# Fitting a nanobody to the helices and loop of a bacterial protein

The starting design is a nanobody that lies across several helices and a loop of its target, a PII-uridylyltransferase/glutamine-synthetase adenylyltransferase domain-containing protein from an Actinomycetes bacterium. Every structure and binding effect here is computed, not observed.

Target sequence: MRERIERERVKPPEAAKFHFKLGIGSLADVQFAVELSLMRHGSARPEIRSRRTLEAIDRLAAAKLMTGSAARDLGEAFVFCTDVKNALEMDRRVHADAVPPAHDDQTALARRLGYEEYPRQSFIDDYLRVTRRARRAMERVFSEETAPA

Starting nanobody: QVQLQESGGGLVQPGGSLRLSCAASGFTIIILVMGWFRQAPGKEREFVAASRLSSGSTNYADSVKGRFTISTDNAKNTVYLQMNSLNSGDTAVYYCAAGEGRYYASPRQERYDYWGQGTQVTVSS

Predicted structure:
């Protein structure tokens, strides 16, 4: 089932591997994990329901329906990817969905996000770590929510 | 919305060690970076160390590098500062700081959204 879902998702082009909306460990993975958990538990546990992603994650963890580590990894990815998106849109870049491919643009983005020493490298390292952990957290959530009883 | 509580300060002899703790509570899911600043009497608050909670990425002031170690417990939204080889220049109020993670472990205090009340560290013979 996970392989079918992963296979059916649009695989981004190489330039879009830093796609913070639809890529690996991006906003889509976070939203998928949260929506799956809310779908599975929301009727029996209405206190977890929220239209706000971070609030839903917090409530799922408080209800012990999501592990603390999964909640932090998904929450960090949501905040981080949202910050990246907002930083790009404040530069008057219309409707950005991915980290720009040019190194100079990545350096400018990193500086706007507050990276100071080795800004591009530090930002890219954080991006990859954050999104990798979020993908793993989404996969754990998916596995737990779809496991046979 | 987010509260920070420091502990572990106190009086210590030169060459000694202390371990500071800071626990975040409230709506902590938005907290992605935590760190420590300090302020000696009559001086400006200065950066000590910071860490991203999930990545473990760290940053240290040059004056403490090699003597202080920052670490985190991501499950508890807690940051620790192990302070070794303390000297009189380390005497200060130590403040815990936390940020919503728009920035890496920044040395700039304006990049932190939440602050504790501080804990006193005094190094004297």
């Amino acid at each position: 089932m996970r392989e079918r879902i992963e296979r059916e998702r649009v695989k981004p082009p190489e330039a879009a591997k830093f796609h913070f909306k639809l890529g690996i460990g991006s906003l889509a993975d976070v939203q998928f994990a949260v929506e799956l958990s809310l779908m599975r538990h929301g009727s029996a546990r209405p206190e977890i329901r929220s239209r706000r992603t971070l609030e839903a994650i917090d409530r799922l963890a408080a209800a012990k329906l999501m592990t603390g580590s999964a909640a932090r990894d998904l929450g960090e990815a949501f905040v981080f990817c949202t910050d990246v998106k907002n930083a790009l849109e404040m530069d008057r870049r219309v409707h950005a969905d991915a980290v720009p491919p040019a190194h100079d643009d990545q350096t400018a983005l990193a500086r706007r996000l507050g990276y100071e020493e080795y800004p591009r490298q530090s930002f890219i390292d954080d991006y990859l770590r954050v999104t990798r952990r979020a993908r793993r957290a989404m996969e754990r959530v998916f596995s737990e929510e779809t496991a046979p009883a | 919305q987010v509260q920070l509580q420091e502990s572990g300060g106190g009086l210590v002899q030169p060459g000694g060690s202390l371990r500071l703790s800071c626990a975040a509570s409230g709506f902590t899911i938005i907290i992605l970076v935590m760190g420590w600043f300090r302020q000696a009497p009559g001086k400006e608050r200065e950066f000590v160390a910071a860490s991203r909670l999930s990545s473990g990425s760290t940053n240290y002031a040059d004056s403490v590098k090699g003597r202080f170690t920052i670490s985190t417990d991501n499950a508890k939204n807690t940051v620790y500062l192990q302070m070794n080889s303390l000297n009189s220049g380390d005497t200060a109020v130590y403040y815990c700081a936390a940020g919503e993670g728009r920035y890496y472990a920044s040395p700039r205090q304006e990049r932190y959204d939440y602050w504790g009340q501080g804990t006193q560290v005094t190094v004297s013979s």

Numbering is sequential along each chain. In CDR1, the binder's Phe27 and Ile29 cover a helical patch around target Leu54 and Asp58, while its Leu32 rests against target Glu76 and Val79. In CDR2, Arg52 forms a salt bridge with target Asp126, and Ser54 hydrogen-bonds to target Glu76. In CDR3, Tyr104 lies along the target's Gly114–Glu116 loop.

Each round mutates the parent, the best design so far, and is judged against it.

## CDR1 and the edges of the site

What happens with I29P and R102L? The calculation disfavors them, and no reliable pose emerges. In the parent, Ile29 nestles among target Leu54, Ile57, Asp58 and Gly75, whereas Arg102 only grazes target Asp83. Proline may reach too little of that patch or bend CDR1 awkwardly.

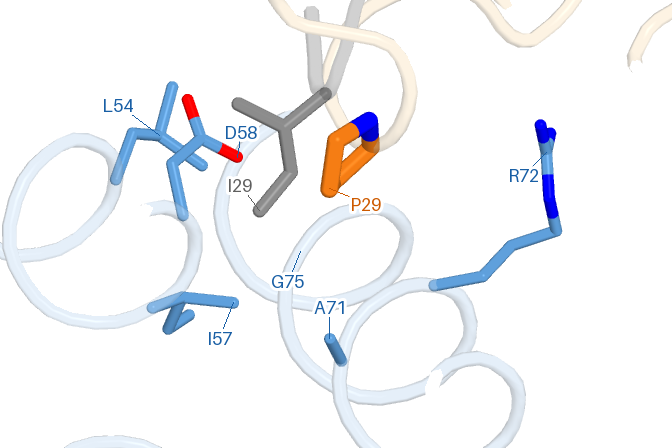
I29P beside target Leu54, Ile57, Asp58 and Gly75, with the old side chain gray, the new one orange and target residues blue. Only one of the repeated predictions is pictured each time, with dashes for its possible hydrogen bonds; only those that persist from model to model count as bonds in the text.

How do N59L and E100G fare? They are strongly favored and give a new parent. Asn59 had no steady partner, but Leu59 leans on target Glu116. Gly100 gives up a faint touch on target Val79, and shedding an acid may help near this acidic surface. Elsewhere, the binder's Arg52 trades target Asp126 for the Leu113 backbone and Tyr115, and its Tyr103 gains a backbone hydrogen bond to target Asp83. Neither mutation can take sole credit.

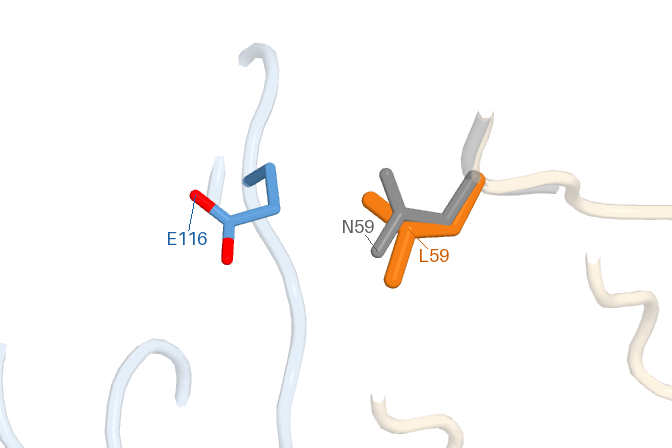
N59L near target Glu116, with the old binder laid onto the new pose.

What about G101L with R102N? This pair is heavily disfavored. Leu101 skims target Val79 and Asp83 just as glycine did, and Asn102 keeps only a light touch on Asp83. These contacts explain little, though CDR3 may need glycine's flexibility or arginine's charge.

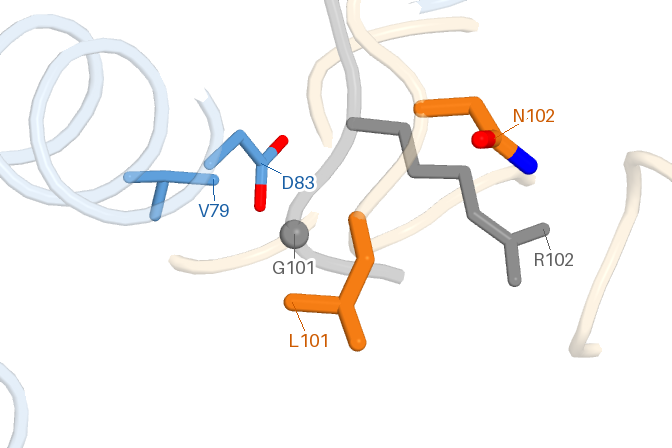
G101L and R102N near target Val79 and Asp83, with the old binder laid onto the new pose.

## The Leu54 patch and CDR2

Where do I29K and S54T lead? To a design the calculation disfavors. Thr54 keeps serine's hydrogen bonds to target Glu76 and Arg129, but Lys29 holds only target Asp58, letting go of Ile57 and Gly75. The pose shifts and the binder's Phe27 leaves its patch, suggesting that a charge is a poor substitute for isoleucine's nonpolar fit.

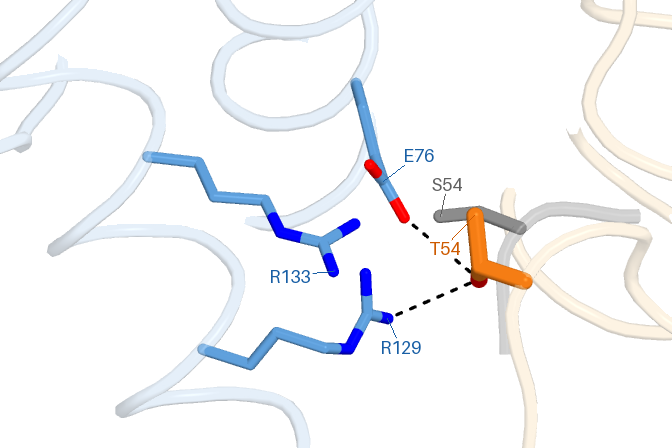
S54T with target Glu76, Arg129 and Arg133.

What do F27L and I29S do? The calculation comes down hard against them and cannot place the binder with confidence. Phe27 had covered target Leu54, Glu55 and Asp58, with Ile29 alongside. Shrinking both probably removes too much of CDR1's nonpolar surface.

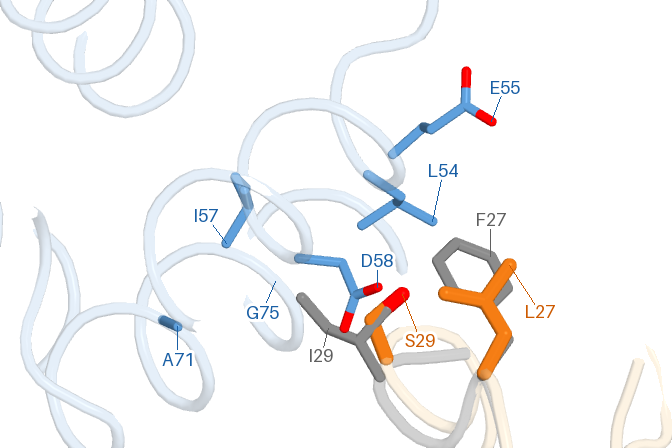
F27L and I29S near target Leu54, Glu55, Ile57 and Asp58, with the variant laid onto the earlier pose.

How are R52W and R102K received? They are disfavored. Arg52 had reached target Leu113 and Tyr115, while Trp52 hydrogen-bonds to target Glu76 and lies against Asp126 and Arg129. Lys102 brushes target Leu113 instead of Val79 and Asp83. The pose moves, and the binder's Tyr103 loses its backbone bond to Asp83, perhaps to accommodate the bulky indole.

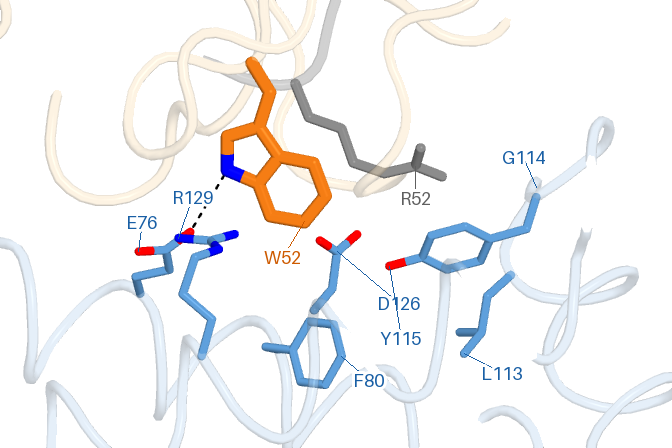
R52W among target Glu76, Leu113, Tyr115, Asp126 and Arg129.

## Around the target's Glu76 and Phe80

What comes of S55E and Y103F? The calculation is indifferent, so the parent stays. Ser55 hardly met the target, whereas Glu55 forms salt bridges with target Arg129 and Arg133. Phe103 loses tyrosine's hydrogen bonds, including those to target Glu76 and Arg129, but keeps its ring against Glu76 and Phe80 and adds Asp126 and Val130. Gains and losses may cancel.

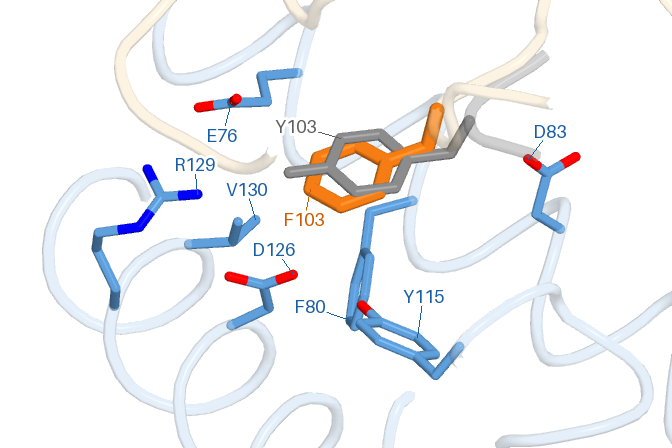
Y103F among target Glu76, Phe80, Asp126, Arg129 and Val130.

And I29H with Y103V? They are sharply disfavored, leaving no trustworthy pose. Histidine puts a polar ring where Ile29 met target Ile57 and Gly75, and valine is probably too short to span target Glu76 and Phe80 as Tyr103 did. Either could be responsible.

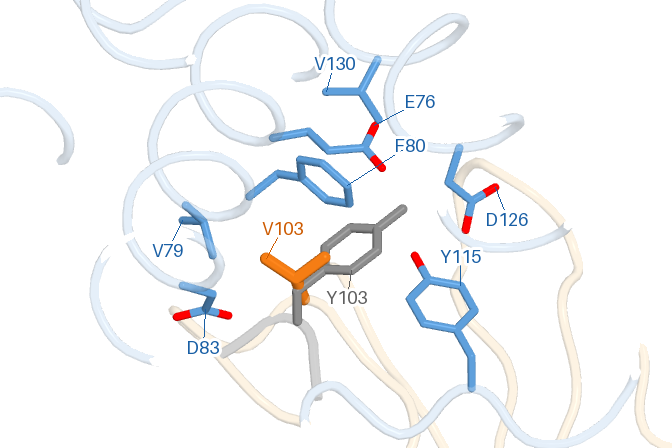
Y103V near target Glu76, Phe80 and Asp83.

What is the effect of R102I and Y103N? The calculation disfavors them by a wide margin. Ile102 loses arginine's light contact with target Val79 and Asp83. Asn103 still touches target Phe80 but forfeits the bonds to Glu76, Arg129 and Asp83. A small polar group seems unable to stand in for the ring.

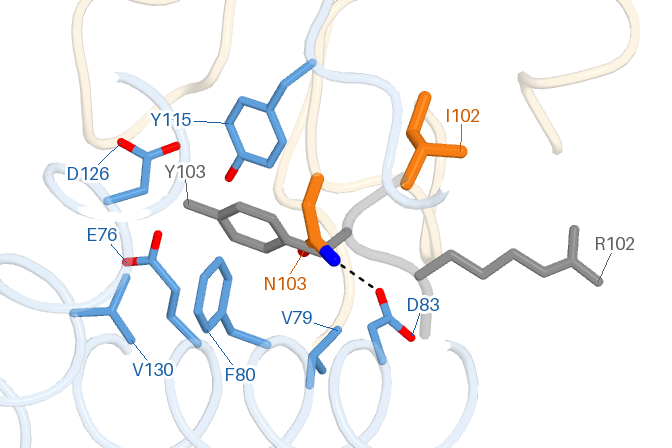
R102I and Y103N near target Glu76, Val79, Phe80 and Asp83.

How does I29T do alongside Y103F? The combination is disfavored. Thr29 hydrogen-bonds to target Asp58 and touches Ala71, but abandons Ile57 and Gly75. Phe103 again keeps ring contacts without the hydrogen bonds. Its earlier neutral showing casts suspicion on threonine, although Glu55 may have masked a cost then.

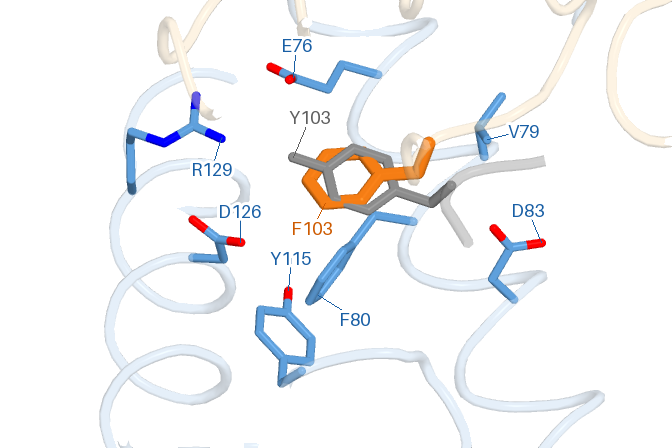
Y103F with target Glu76, Phe80 and Arg129.

## The CDR2 serines and position 104

What follows from S54G and S55H? The calculation disfavors the pair. Gly54 has no hydroxyl to continue serine's bonds to target Glu76 and Arg129. His55 lies against Arg129, which Ser55 only grazed, but that apparently falls short of compensating.

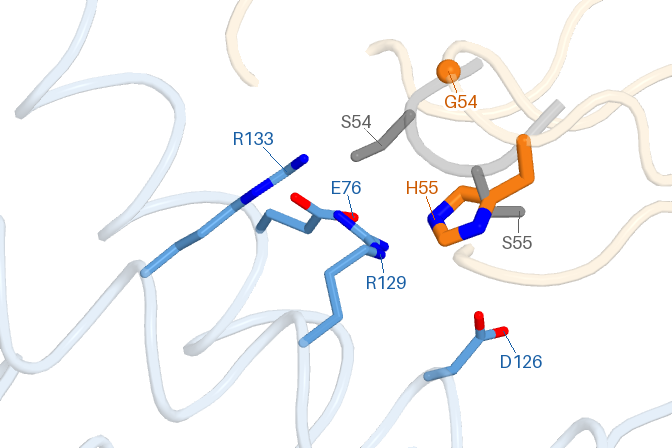
S54G and S55H near target Glu76, Asp126 and Arg129.

How does the design take I29E and Y104W? It comes out disfavored. Tyr104 lay along target Arg112 to Gly114, while Trp104 spreads over Phe80, Asp83, Val84, Leu113 and Tyr115. Glu29, however, scarcely meets target Asp58, which may repel it. The pose shifts, and the binder's Phe27 loses target Leu54 and Glu55, so the extra contact in CDR3 comes with losses in CDR1.

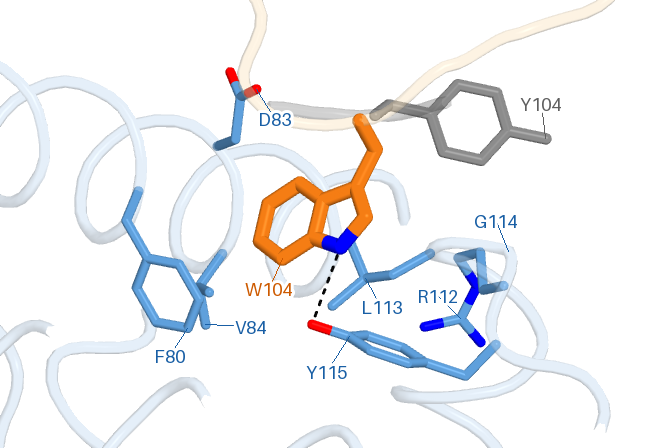
Y104W among target Phe80, Asp83, Val84, Leu113 and Tyr115.

What do Y104A and P107S bring? The calculation favors them, and both are carried forward. Ala104 sits against target Gly114 and Tyr115, leaving tyrosine's Arg112 and Leu113 contacts behind. Pro107 had no steady partner, but Ser107 hydrogen-bonds to target Glu116 through both backbone and side chain. Unlike proline, serine has a backbone NH to offer a carboxylate, and a smaller neighbor may let it approach. The binder's Arg52 also returns to target Asp126.

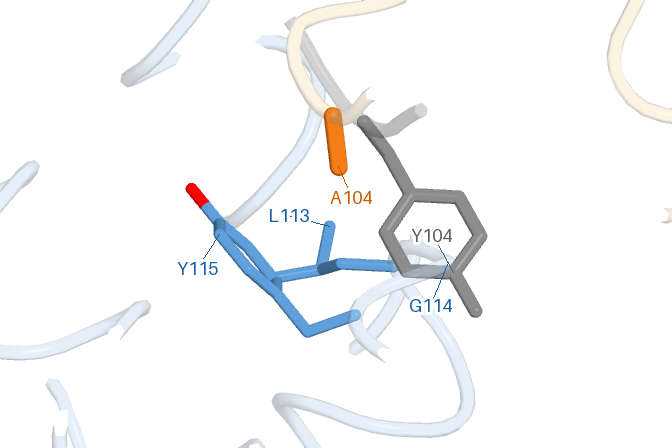
Y104A beside target Leu113, Gly114 and Tyr115, with the old binder laid onto the new pose.

## Position 32 and the target's Arg111–Glu117 stretch

What happens under L32F and R108T? They are strongly disfavored, and the pose becomes uncertain. Phenylalanine may crowd target Glu76 and Val79, where Leu32 fitted. Threonine is probably too short to replace Arg108's hydrogen bonds to the backbone of target Arg111 and Arg112.

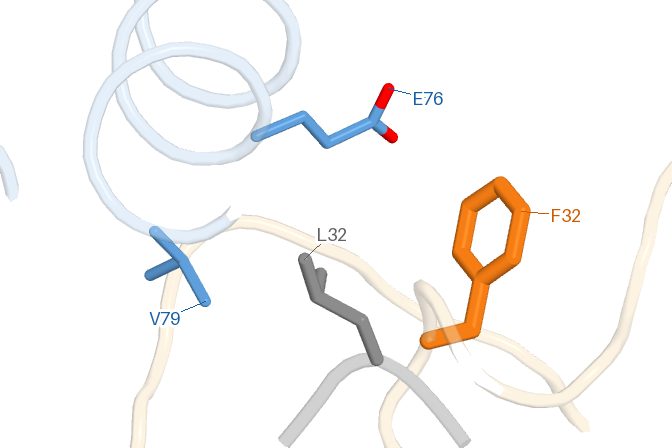
L32F beside target Glu76 and Val79.

Where do L59P and S107F leave things? Far behind the parent, heavily disfavored. Pro59 loses leucine's contact with target Glu117. Phe107 touches target Glu116 without serine's hydrogen bonds, and the binder's Ser106 loses its bond there too. That carboxylate appears to prefer donors to a ring.

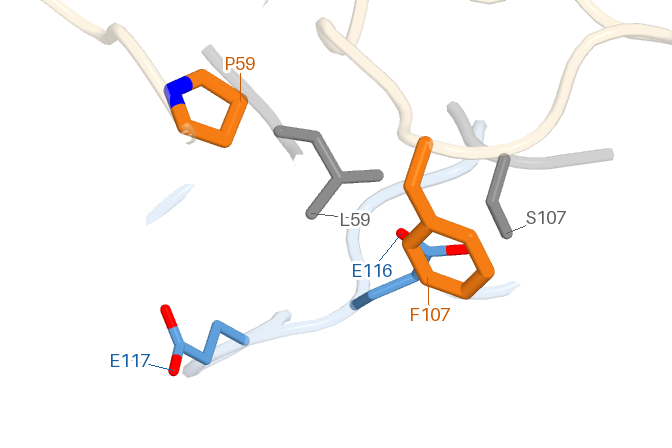
L59P and S107F near target Glu116 and Glu117.

How about L32Q and R111F? This pair is favored by the calculation and becomes the parent. Gln32 keeps leucine's contacts with target Glu76 and Val79, and its amide may suit an acidic neighbor. The binder's Arg111 had a salt bridge to target Asp83 and a hydrogen bond to the Leu113 backbone. Phe111 exchanges these for a seat against Leu113 and Gly114. The contacts do not reveal which mutation helps.

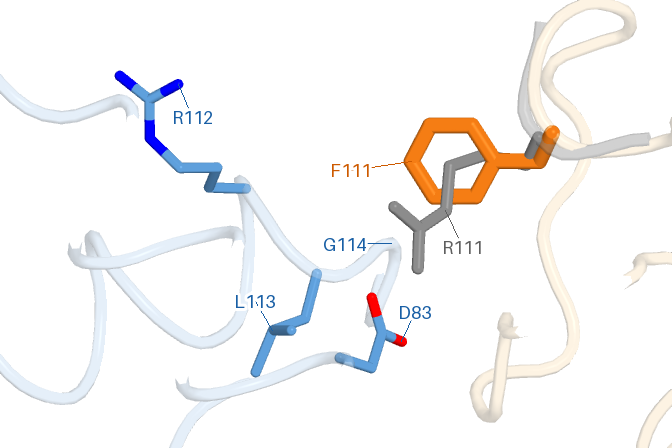
R111F near target Asp83, Leu113 and Gly114.

What results from S106R and F111M? The calculation disfavors them severely. Ser106 had touched target Gly114 and hydrogen-bonded to Glu116, and Phe111 had covered target Leu113 and Gly114. Neither replacement finds a steady partner. Arginine's charge looks apt for Glu116, but its length may not suit this spot.

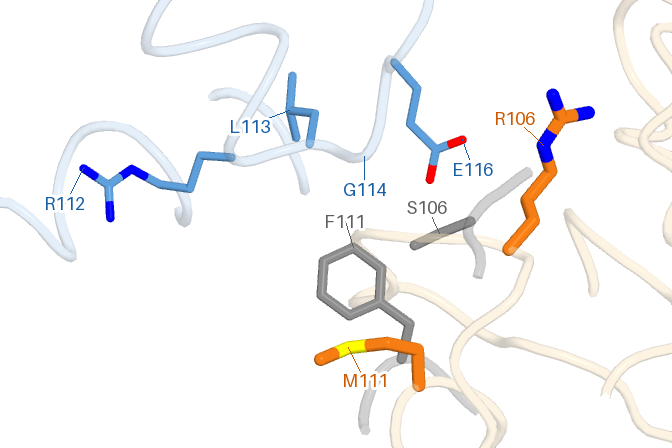
S106R and F111M near target Leu113, Gly114 and Glu116.

What of the reversions L59N and F111R? They are neither favored nor disfavored, and the parent stands. Asn59 swaps leucine's contact with target Glu116 and Glu117 for a hydrogen bond to Glu116. The binder's Arg111 regains target Asp83 and the Leu113 backbone, while its Arg102 loses a salt bridge to Asp83. The tie hints that Gly100 and Gln32 mattered in their rounds, though neither is tested alone.

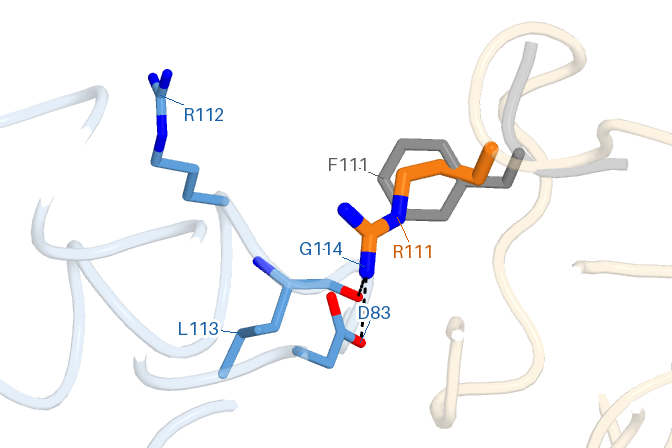
F111R near target Asp83, Leu113 and Gly114.

## What this target wants

The best design carries L32Q, N59L, E100G, Y104A, P107S and R111F. The calculation favors it strongly over the start and models its interface with confidence.

Final nanobody: QVQLQESGGGLVQPGGSLRLSCAASGFTIIIQVMGWFRQAPGKEREFVAASRLSSGSTLYADSVKGRFTISTDNAKNTVYLQMNSLNSGDTAVYYCAAGGGRYAASSRQEFYDYWGQGTQVTVSS

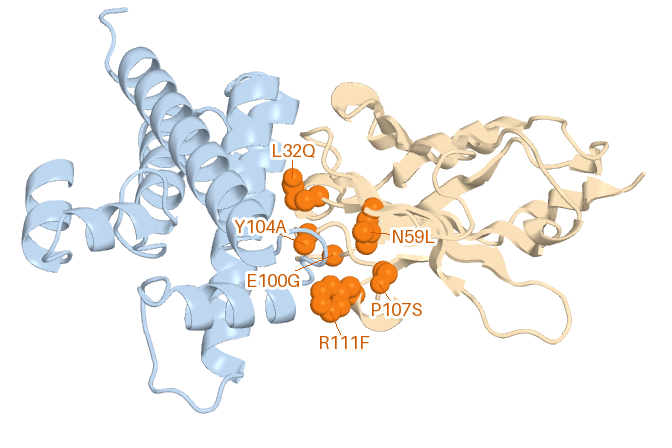
The whole final complex, with the target pale blue, the binder pale orange and side chains that differ from the start as orange spheres.

Because mutations come in pairs, preferences at single positions are inferences. Over the target's Leu54 patch, the predictions favor nonpolar cover from the binder's Phe27 and Ile29. Every design replacing Ile29 is disfavored, even with a hydrogen bond or opposite charge offered to target Asp58.

In the center, they favor an aromatic ring at binder position 103 against target Glu76 and Phe80, Ser54's hydroxyl toward Glu76, and Gln32 alongside. The binder's Arg52 and Arg102 pair with target Asp126 and Asp83, and no design replacing either is favored.

Along the target's loop, they favor small residues: the binder's Ala104 against Gly114 and Tyr115, and its Ser106 and Ser107 donating hydrogen bonds to Glu116. The binder's Arg108 reaches the target backbone nearby. Position 59 appears to accept leucine or asparagine, position 111 phenylalanine or arginine, and glycines at 100 and 101 are worth keeping.

The predictions argue against bulky rings at binder positions 32, 52 and 107, against shrinking the ring at 103, and against proline at 29 or 59. They also give no reward for new contacts that come with Phe27 slipping off its patch.